Engineer: The starting design is an 86-residue minibinder against TsaE, a tRNA threonylcarbamoyladenosine biosynthesis protein from Chloroflexota, possibly just one domain of it.

Target: MKFKSNSPHETQIFGSKMGALAQNGELFLLNGQLGSGKTTLVQGFAWGAGVEGYAHSPTFILVNQYWGDVKINHVDLYRIENNNLEAHDLGFEEMLEDSVVLVEWYENAKSIFSDEHIRIEFKQGANGPDSRVIELEAVGKYYENWINKLVTEVANG

Starting binder: GKIEIRIRPSGGALMVRVRVYDDDGNQVDFAILKGTPDELEEALRWLERKFPPDSFDNLDVEIPLPDPDDPDARRLRRLLERVFGR

This is the structural model for those sequences.
Amino acid sequence: MKFKSNSPHETQIFGSKMGALAQNGELFLLNGQLGSGKTTLVQGFAWGAGVEGYAHSPTFILVNQYWGDVKINHVDLYRIENNNLEAHDLGFEEMLEDSVVLVEWYENAKSIFSDEHIRIEFKQGANGPDSRVIELEAVGKYYENWINKLVTEVANG
Amino acid sequence: GKIEIRIRPSGGALMVRVRVYDDDGNQVDFAILKGTPDELEEALRWLERKFPPDSFDNLDVEIPLPDPDDPDARRLRRLLERVFGR
Repeated sequence: MKFKSNSPHETQIFGSKMGALAQNGELFLLNGQLGSGKTTLVQGFAWGAGVEGYAHSPTFILVNQYWGDVKINHVDLYRIENNNLEAHDLGFEEMLEDSVVLVEWYENAKSIFSDEHIRIEFKQGANGPDSRVIELEAVGKYYENWINKLVTEVANG
Repeated sequence: GKIEIRIRPSGGALMVRVRVYDDDGNQVDFAILKGTPDELEEALRWLERKFPPDSFDNLDVEIPLPDPDDPDARRLRRLLERVFGR
């Protein structure tokens, strides 16, 4: 699935439709350059899941929690240096038991993540400096069905 | 409630784990940070905004460093005591 966004607001609206579908045990892996809109999407996702307030991702924060209709673990691996020991100490498997997990910079610790997930790629779009192409790829049948629900929500909205 | 802060070295930096408990002992908040002592001064300001010190009646800080004279450990302890401690 590809979504074209022309502003941070459009990215947040798309994120909120994702957040409205979120259930415990779901894993979302975000990749893109600094300033590509990853945290903007996380903010929208959190609002769509019923979280009040703002998401923050300074690079020194590895894990932060938000509470809405579901608990969200917002993980940022920018500072993890592809070291499985540091990543193991985060308690990732425990997070999935009772929360939705959103991971920025996941490529810094690929080996710790479940085989099944949604992969989200942020690319520069064609319509100016705020334009983005947000690409979602399902890995596993559960997440293929999840994307189909999202396509319906985006089409109806 | 209670705030628990545990700090350990990790590579050339420090890893800071924060757990927050209500009066019944349930964990109600959580954060993990990583940075050098210089970077953690900014991180402590973020922690203070997220977990205001006057919102807790118990502070538990553990820094399991092998050398008590480590200048980074002493600096971090002083910073934590300034923000959260007594």

How does it sit?

Analyst: Every structure and outcome here is computed, not measured. Residues we discuss up to position 50 are the binder's, and higher ones are the target's. The binder's third strand pairs with the target's backbone at Phe60, Leu62 and Val63. Its first helix lies over Phe60, Ile61 and Asn64, while its first two strands reach Glu86 and Asp89 on a target helix.

Engineer: The binder's Lys34, in the loop after the third strand, forms a salt bridge with Glu86, rests on Leu62 and hydrogen-bonds to the backbones of Phe60 and Arg79. Does Lys34Glu reduce affinity?

Analyst: Yes, the prediction is a large drop, with no reliable bound arrangement. Reversing the charge probably turns attraction to Glu86 into repulsion.

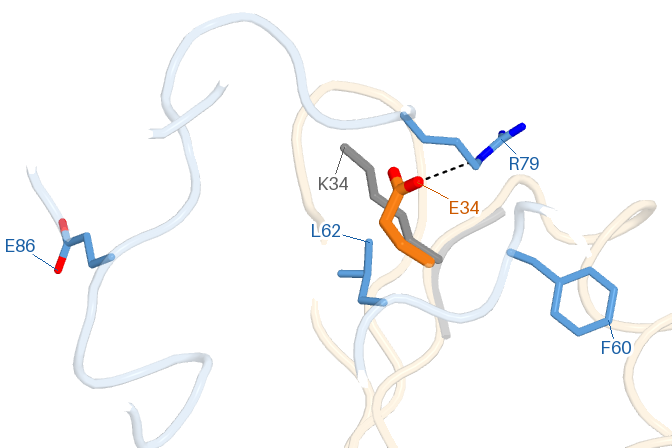
Lys34Glu near Phe60, Leu62, Arg79 and Glu86, with the old side chain gray, the new one orange and target residues blue. In every panel, a dashed line is a polar contact in that particular model; the text follows the consensus of the predictions, so the two can differ.

Engineer: Phe30, on the third strand, lies against Val63 and Gln65, and its backbone bonds to Gln65. What would you expect Phe30Pro to do?

Analyst: Probably weaken binding severely. No convincing complex emerges. Proline lacks a backbone amide hydrogen and fits strands poorly, so it likely distorts the pairing edge.

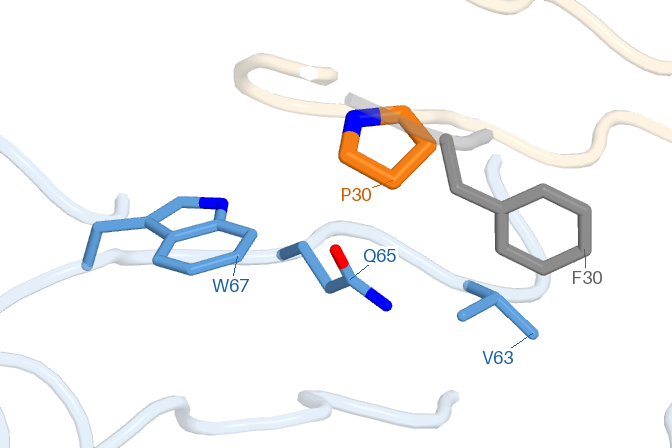
Phe30Pro beside the target's Val63, Gln65 and Trp67.

Engineer: Neighboring Ala31 only grazes Val63. Would Ala31Tyr be a stronger or weaker candidate?

Analyst: Weaker, by the prediction. Tyrosine reaches Ile61 and Asn64, and Gln27 gains a hydrogen bond to Gln65, but the Phe30 backbone bond and the Lys50 bond to Asn64 disappear. The ring may crowd its neighbors out of position.

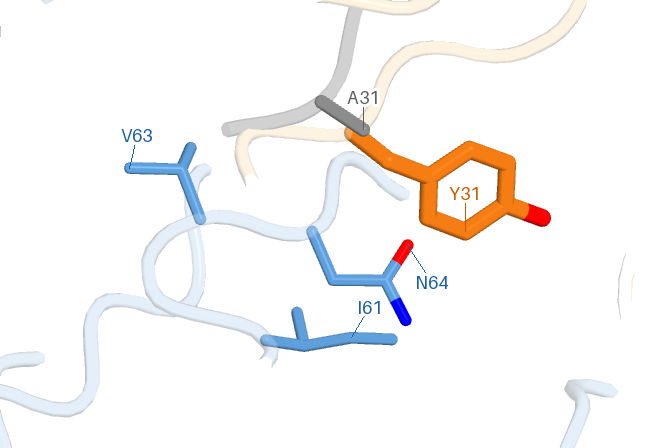
Ala31Tyr with the target's Ile61, Val63 and Asn64.

Engineer: Ile32 pairs its backbone with Leu62 and Val63 and nestles against both and Leu90. Lys34 holds Glu86. Which direction does binding move with Ile32Tyr+Lys34Ala?

Analyst: Sharply downward in the model, which finds no dependable placement. Tyrosine may be too bulky for that hydrophobic patch, and alanine cannot form the salt bridge. Their effects cannot be separated here.

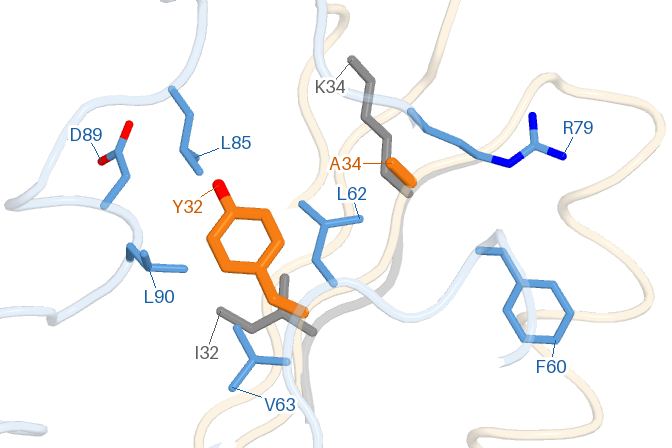
Ile32Tyr+Lys34Ala among the target's Phe60, Leu62, Val63, Arg79 and Leu90.

Engineer: Lys50, on the first helix, hydrogen-bonds to Asn64 and the backbone of Gln65. Would the binder bind better or worse after Lys50Leu?

Analyst: Worse, according to the prediction. Leucine makes no lasting target contact, and Phe30 loses its backbone bond, although Gln27 reaches Gln65 and Trp46 reaches Pro58. A hydrocarbon side chain cannot replace lysine's hydrogen bonds, which likely explains the decline.

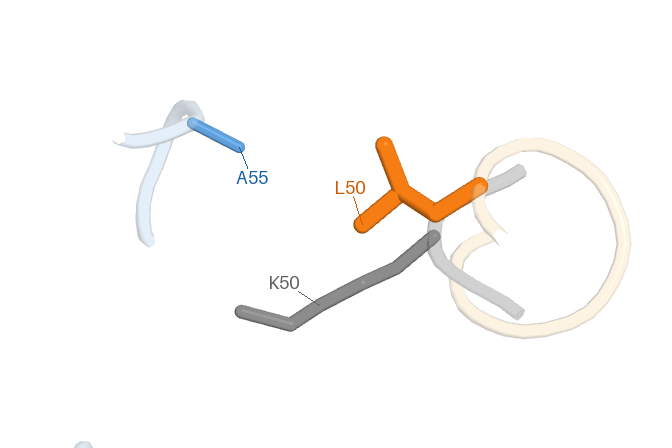
Lys50Leu near the target's Ala55, with the old binder laid onto the new pose.

Engineer: On that helix, Glu39 forms a salt bridge with Arg79, and Glu42 leans on Phe60. Does Glu39Gln+Glu42Val reduce affinity?

Analyst: No, predicted affinity stays about level, so we keep the starting design. Gln39 gives up the bridge and touches Phe60, while Val42 loses contact. Met15 gains Leu62 and Trp46 gains Pro58. Either the glutamates contribute little or the new packing compensates.

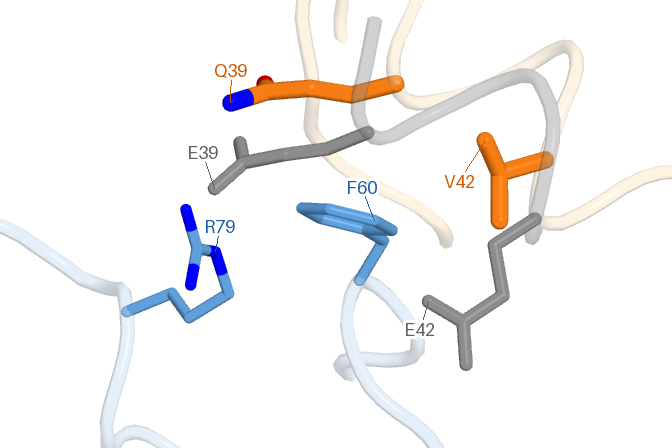
Glu39Gln+Glu42Val beside the target's Phe60 and Arg79.

Engineer: Ile32 sits against Leu62, Val63 and Leu90, and Glu42 against Phe60. What do you expect from Ile32Asp+Glu42Asp?

Analyst: Probably much weaker binding, with no trustworthy docked structure. Burying a carboxylate among hydrophobic side chains is costly, so I suspect Asp32, especially since the previous mutant tolerates losing Glu42. Neither change is isolated, though.

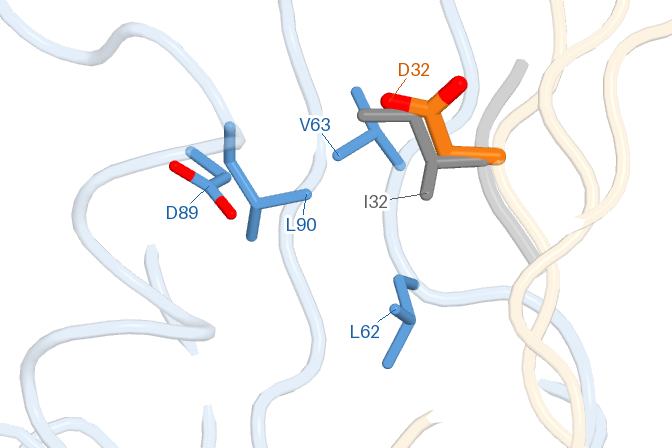
Ile32Asp facing the target's Leu62, Val63, Asp89 and Leu90.

Engineer: Leu33, on the third strand, contacts Phe60 and Ile61, while Lys50 bonds to Asn64 and Gln65. Is Leu33Trp+Lys50Gln a stronger or weaker candidate?

Analyst: Weaker, the model suggests. Trp33 keeps both partners, but Gln50 has no steady contact. Trp46 trades Ile61 for Pro58, and Phe30 loses its backbone bond. Crowding by Trp33 could contribute, though replacing Lys50 with leucine alone is already unfavorable.

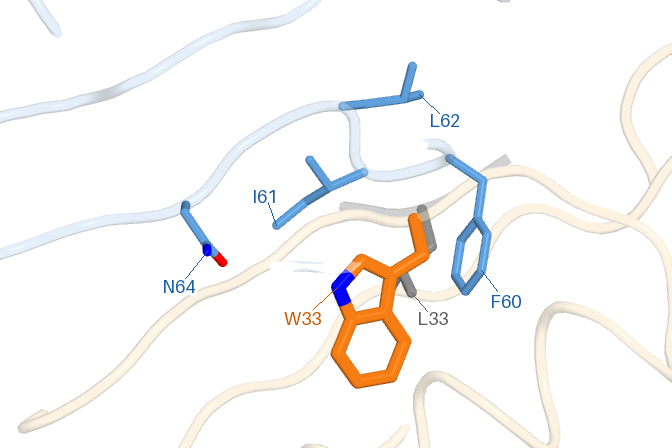
Leu33Trp with the target's Phe60, Ile61, Leu62 and Asn64.

Engineer: Ala43, on the first helix, sits against Phe60, and Lys34 links Arg79 and Glu86. Which way does binding move with Lys34Ala+Ala43Glu?

Analyst: Steeply downward in the prediction, and the binder finds no credible position. The pair removes a salt bridge and puts a charge against an aromatic ring. Either could be responsible.

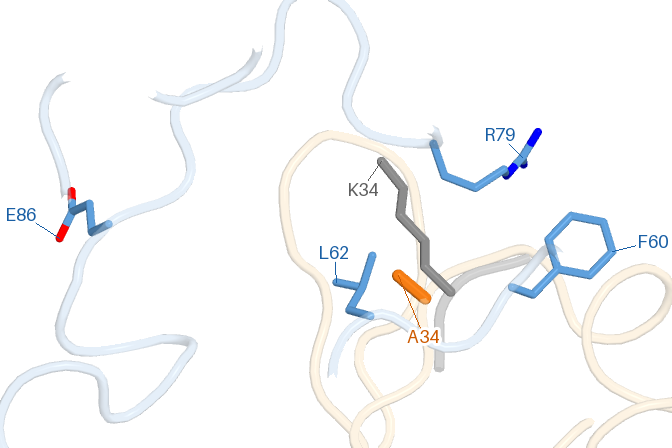
Lys34Ala near the target's Phe60, Leu62, Arg79 and Glu86.

Engineer: Ser10, on the first strand, touches Glu86 and hydrogen-bonds to it. Is binding better or worse after Ser10Thr?

Analyst: Neither, it is predicted to be similar, and serine stays. Threonine preserves the hydrogen bond, so a hydroxyl seems to serve with or without the extra methyl.

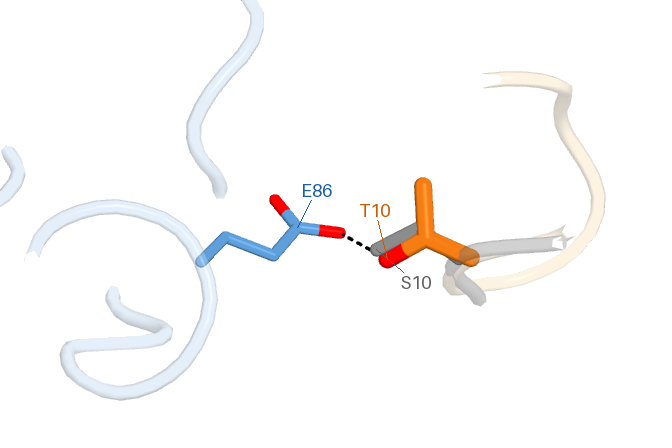
Ser10Thr next to the target's Glu86.

Engineer: Back to Phe30, which lies on Val63 and Gln65 with a backbone bond to the latter. Does Phe30Gln reduce affinity?

Analyst: No, it raises predicted affinity, and this mutant becomes the running best. Glutamine still packs against both residues and, though the backbone bond is gone, adds a hydrogen bond to Asn73. Arg17 also gains one to the Leu90 backbone. This partly polar site seems to suit a side chain that both packs and hydrogen-bonds.

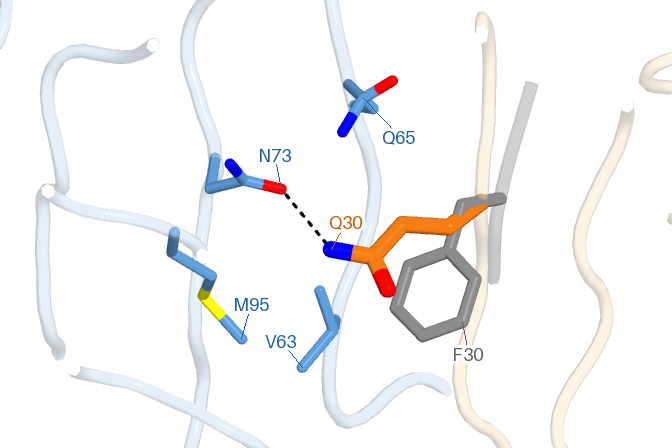
Phe30Gln among the target's Val63, Gln65, Asn73 and Met95.

Engineer: In that design, Arg17 on the second strand bonds to the backbones of Asp89 and Leu90, and Ala43 touches Phe60. What would you expect of Arg17Trp+Ala43Tyr?

Analyst: Probably far weaker binding. Trp17 bonds to and rests on Asp89 but misses Leu90. Tyr43 covers Phe60 and Ile61, and Glu39 and Glu42 touch Phe60, yet Trp46 loses Phe60 and Ile61, and Gln30 loses Asn73. Tyrosine may displace Trp46, but losing arginine's charge near Asp89 could matter too.

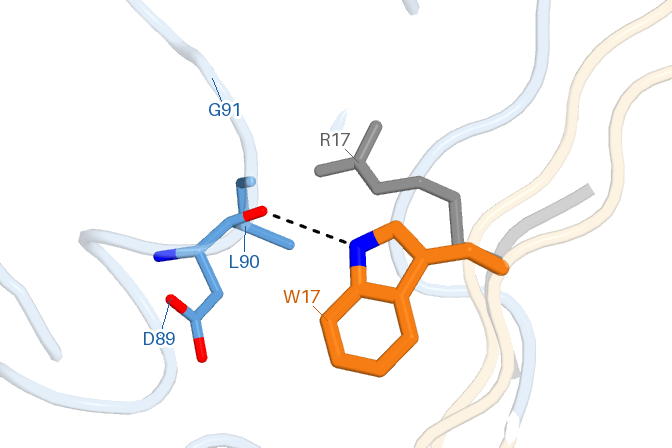
Arg17Trp beside the target's Asp89, Leu90 and Gly91.

Engineer: Trp46, on the first helix, spans Phe60, Ile61 and Asn64 in the running best. Would Trp46Phe be a stronger or weaker candidate?

Analyst: Weaker, as modelled. Phenylalanine keeps Ile61 and finds His56 but leaves Phe60 and Asn64. The bonds from Gln30 to Asn73 and Arg17 to Leu90 vanish too. The smaller ring may seat the whole binder differently.

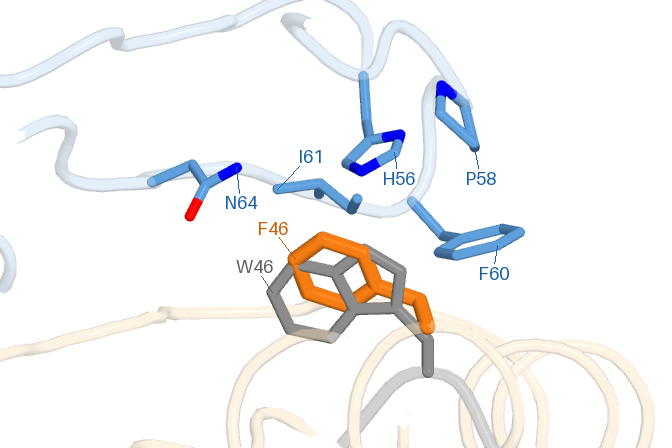
Trp46Phe with the target's His56, Pro58, Phe60, Ile61 and Asn64.

Engineer: Starting again from tryptophan on those three residues, which direction does binding move with Trp46Tyr?

Analyst: Far downward, computationally. Tyrosine contacts Pro58, Ile61 and Asn64, even hydrogen-bonding to Asn64, but Phe60 and the same two distant bonds are lost. Both replacements suggest that tryptophan's broad double ring matters. The contacts do not explain why tyrosine fares worse than phenylalanine.

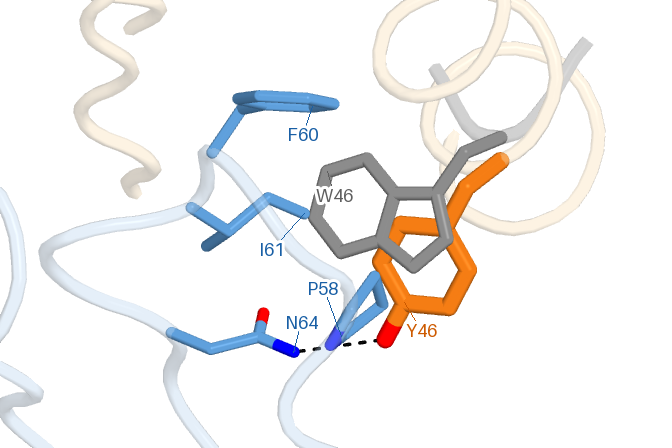
Trp46Tyr with the target's Pro58, Phe60, Ile61 and Asn64.

Engineer: Gly11, in a loop, just brushes Glu81, while Lys34 engages Phe60, Leu62, Arg79 and Glu86. Is binding better or worse after Gly11Tyr+Lys34Ala?

Analyst: Much worse, in the prediction. Tyr11 packs against Asn84 and Leu85 and bonds to Asp89 and the Asn84 backbone. Ala34 keeps backbone bonds and Leu62, but Glu86 loses its contacts with positions 10, 15 and 34, and Arg17 loses Leu90. Releasing Glu86 is a plausible cause, although alanine is never tested alone.

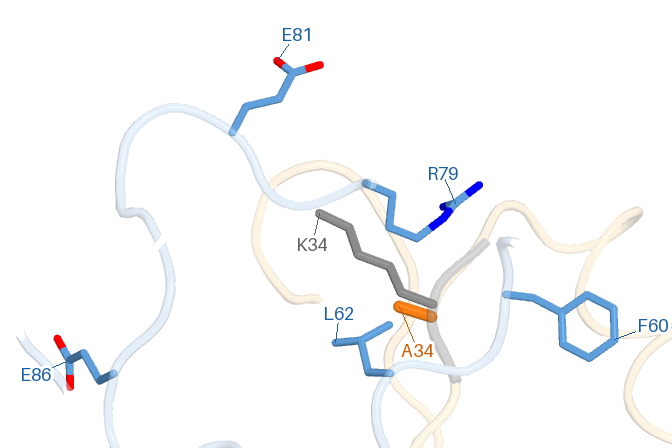
Lys34Ala near the target's Phe60, Leu62, Arg79, Glu81 and Glu86.

Engineer: In the loop before the first helix, Gly35 hardly reaches Arg79, and Thr36 has no consistent partner. Does Gly35Pro+Thr36Asp reduce affinity?

Analyst: No, predicted affinity rises, making this the running best, with Gln30 retained. Pro35 rests on Phe60, and Asp36 forms a salt bridge with Arg79. Glu39 and Glu42 also settle onto Phe60, while Met15 moves from Glu86 to Leu62. Proline may stiffen the loop while aspartate complements the arginine, but the credit belongs to the pair.

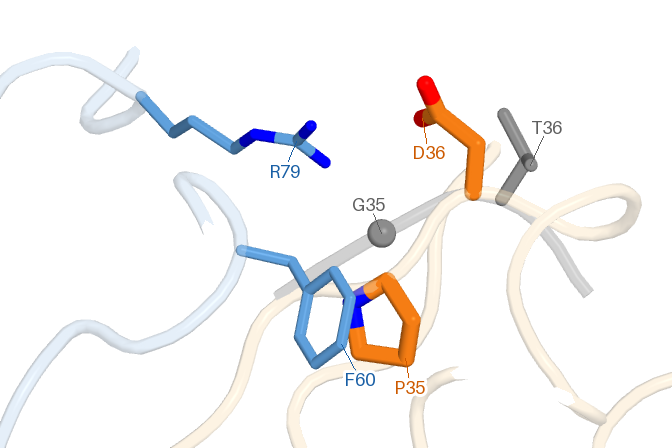
Gly35Pro+Thr36Asp beside the target's Phe60 and Arg79.

Engineer: Lys34 still bridges to Glu86, touches Leu62 and bonds to Phe60 and Arg79. What would you expect Lys34Asp to do here?

Analyst: Probably weaken binding. Aspartate keeps Phe60 and Leu62 and forms its own salt bridge with Arg79, but gives up Glu86, and Trp46 slips off Phe60. A bridge to Arg79 apparently cannot replace one to Glu86. The drop is milder than with glutamate, though the parent designs differ.

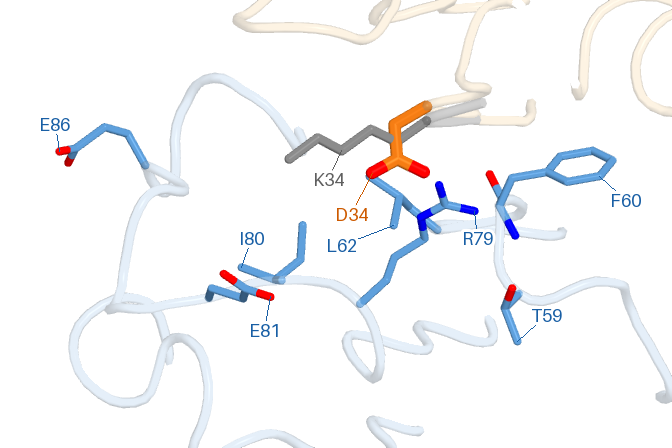
Lys34Asp among the target's Phe60, Leu62, Arg79, Glu81 and Glu86.

Engineer: Leu33 lies against Phe60 and Ile61. Would Leu33Tyr be a stronger or weaker candidate?

Analyst: Far weaker, the prediction says. Tyrosine touches the same two residues, so the contacts offer no explanation. Together with the earlier tryptophan mutant, it hints that large rings fit poorly here.

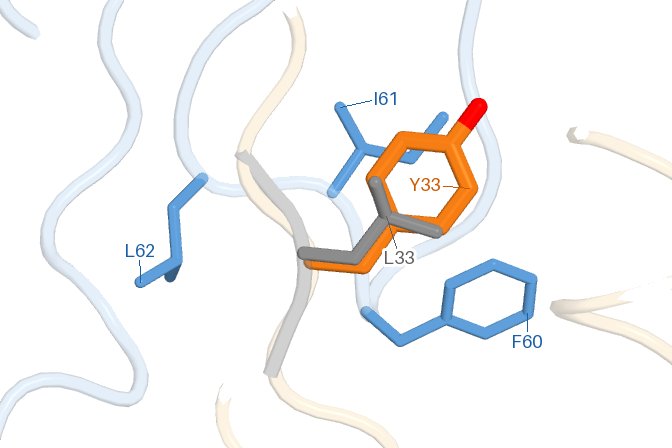
Leu33Tyr against the target's Phe60, Ile61 and Leu62.

Engineer: Which design comes out best overall?

Analyst: The one carrying Phe30Gln+Gly35Pro+Thr36Asp. It is predicted to bind far better than the start, with a confidently modelled interface.

Its sequence is: GKIEIRIRPSGGALMVRVRVYDDDGNQVDQAILKPDPDELEEALRWLERKFPPDSFDNLDVEIPLPDPDDPDARRLRRLLERVFGR

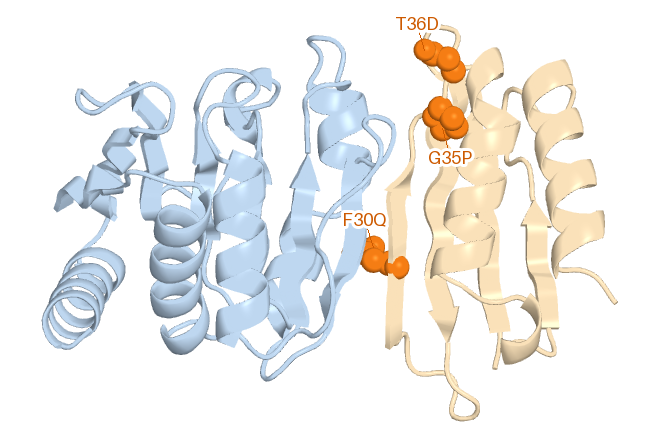
The final complex, with the target pale blue, the binder pale orange and side chains that differ from the start as orange spheres.

Engineer: What does this target want from a binder?

Analyst: The predictions favor a regular strand paired with the target's Phe60 to Val63 stretch. Along it, they favor glutamine at 30 to reach Asn73, a small residue at 31, and aliphatic side chains at 32 and 33, with Ile32 facing Leu62, Val63 and Leu90 and Leu33 facing Phe60 and Ile61.

In the following loop, they favor lysine at 34 for Glu86, then proline and aspartate together for Phe60 and Arg79. On the helix, they favor tryptophan at 46 across Phe60, Ile61 and Asn64, and lysine at 50 for Asn64 and Gln65. Arg17 and a small Ala43 look worth keeping, though their evidence, like that for Ile32, comes only from paired changes. Position 10 accepts serine or threonine, and 39 and 42 tolerate the one joint replacement tried.

The predictions discourage proline at 30, large rings at 31 to 33, a buried charge at 32, acids at 34 and smaller rings at 46. New contacts seem to help most where they leave the existing ones around Phe60 and the Lys34 bridge to Glu86 in place.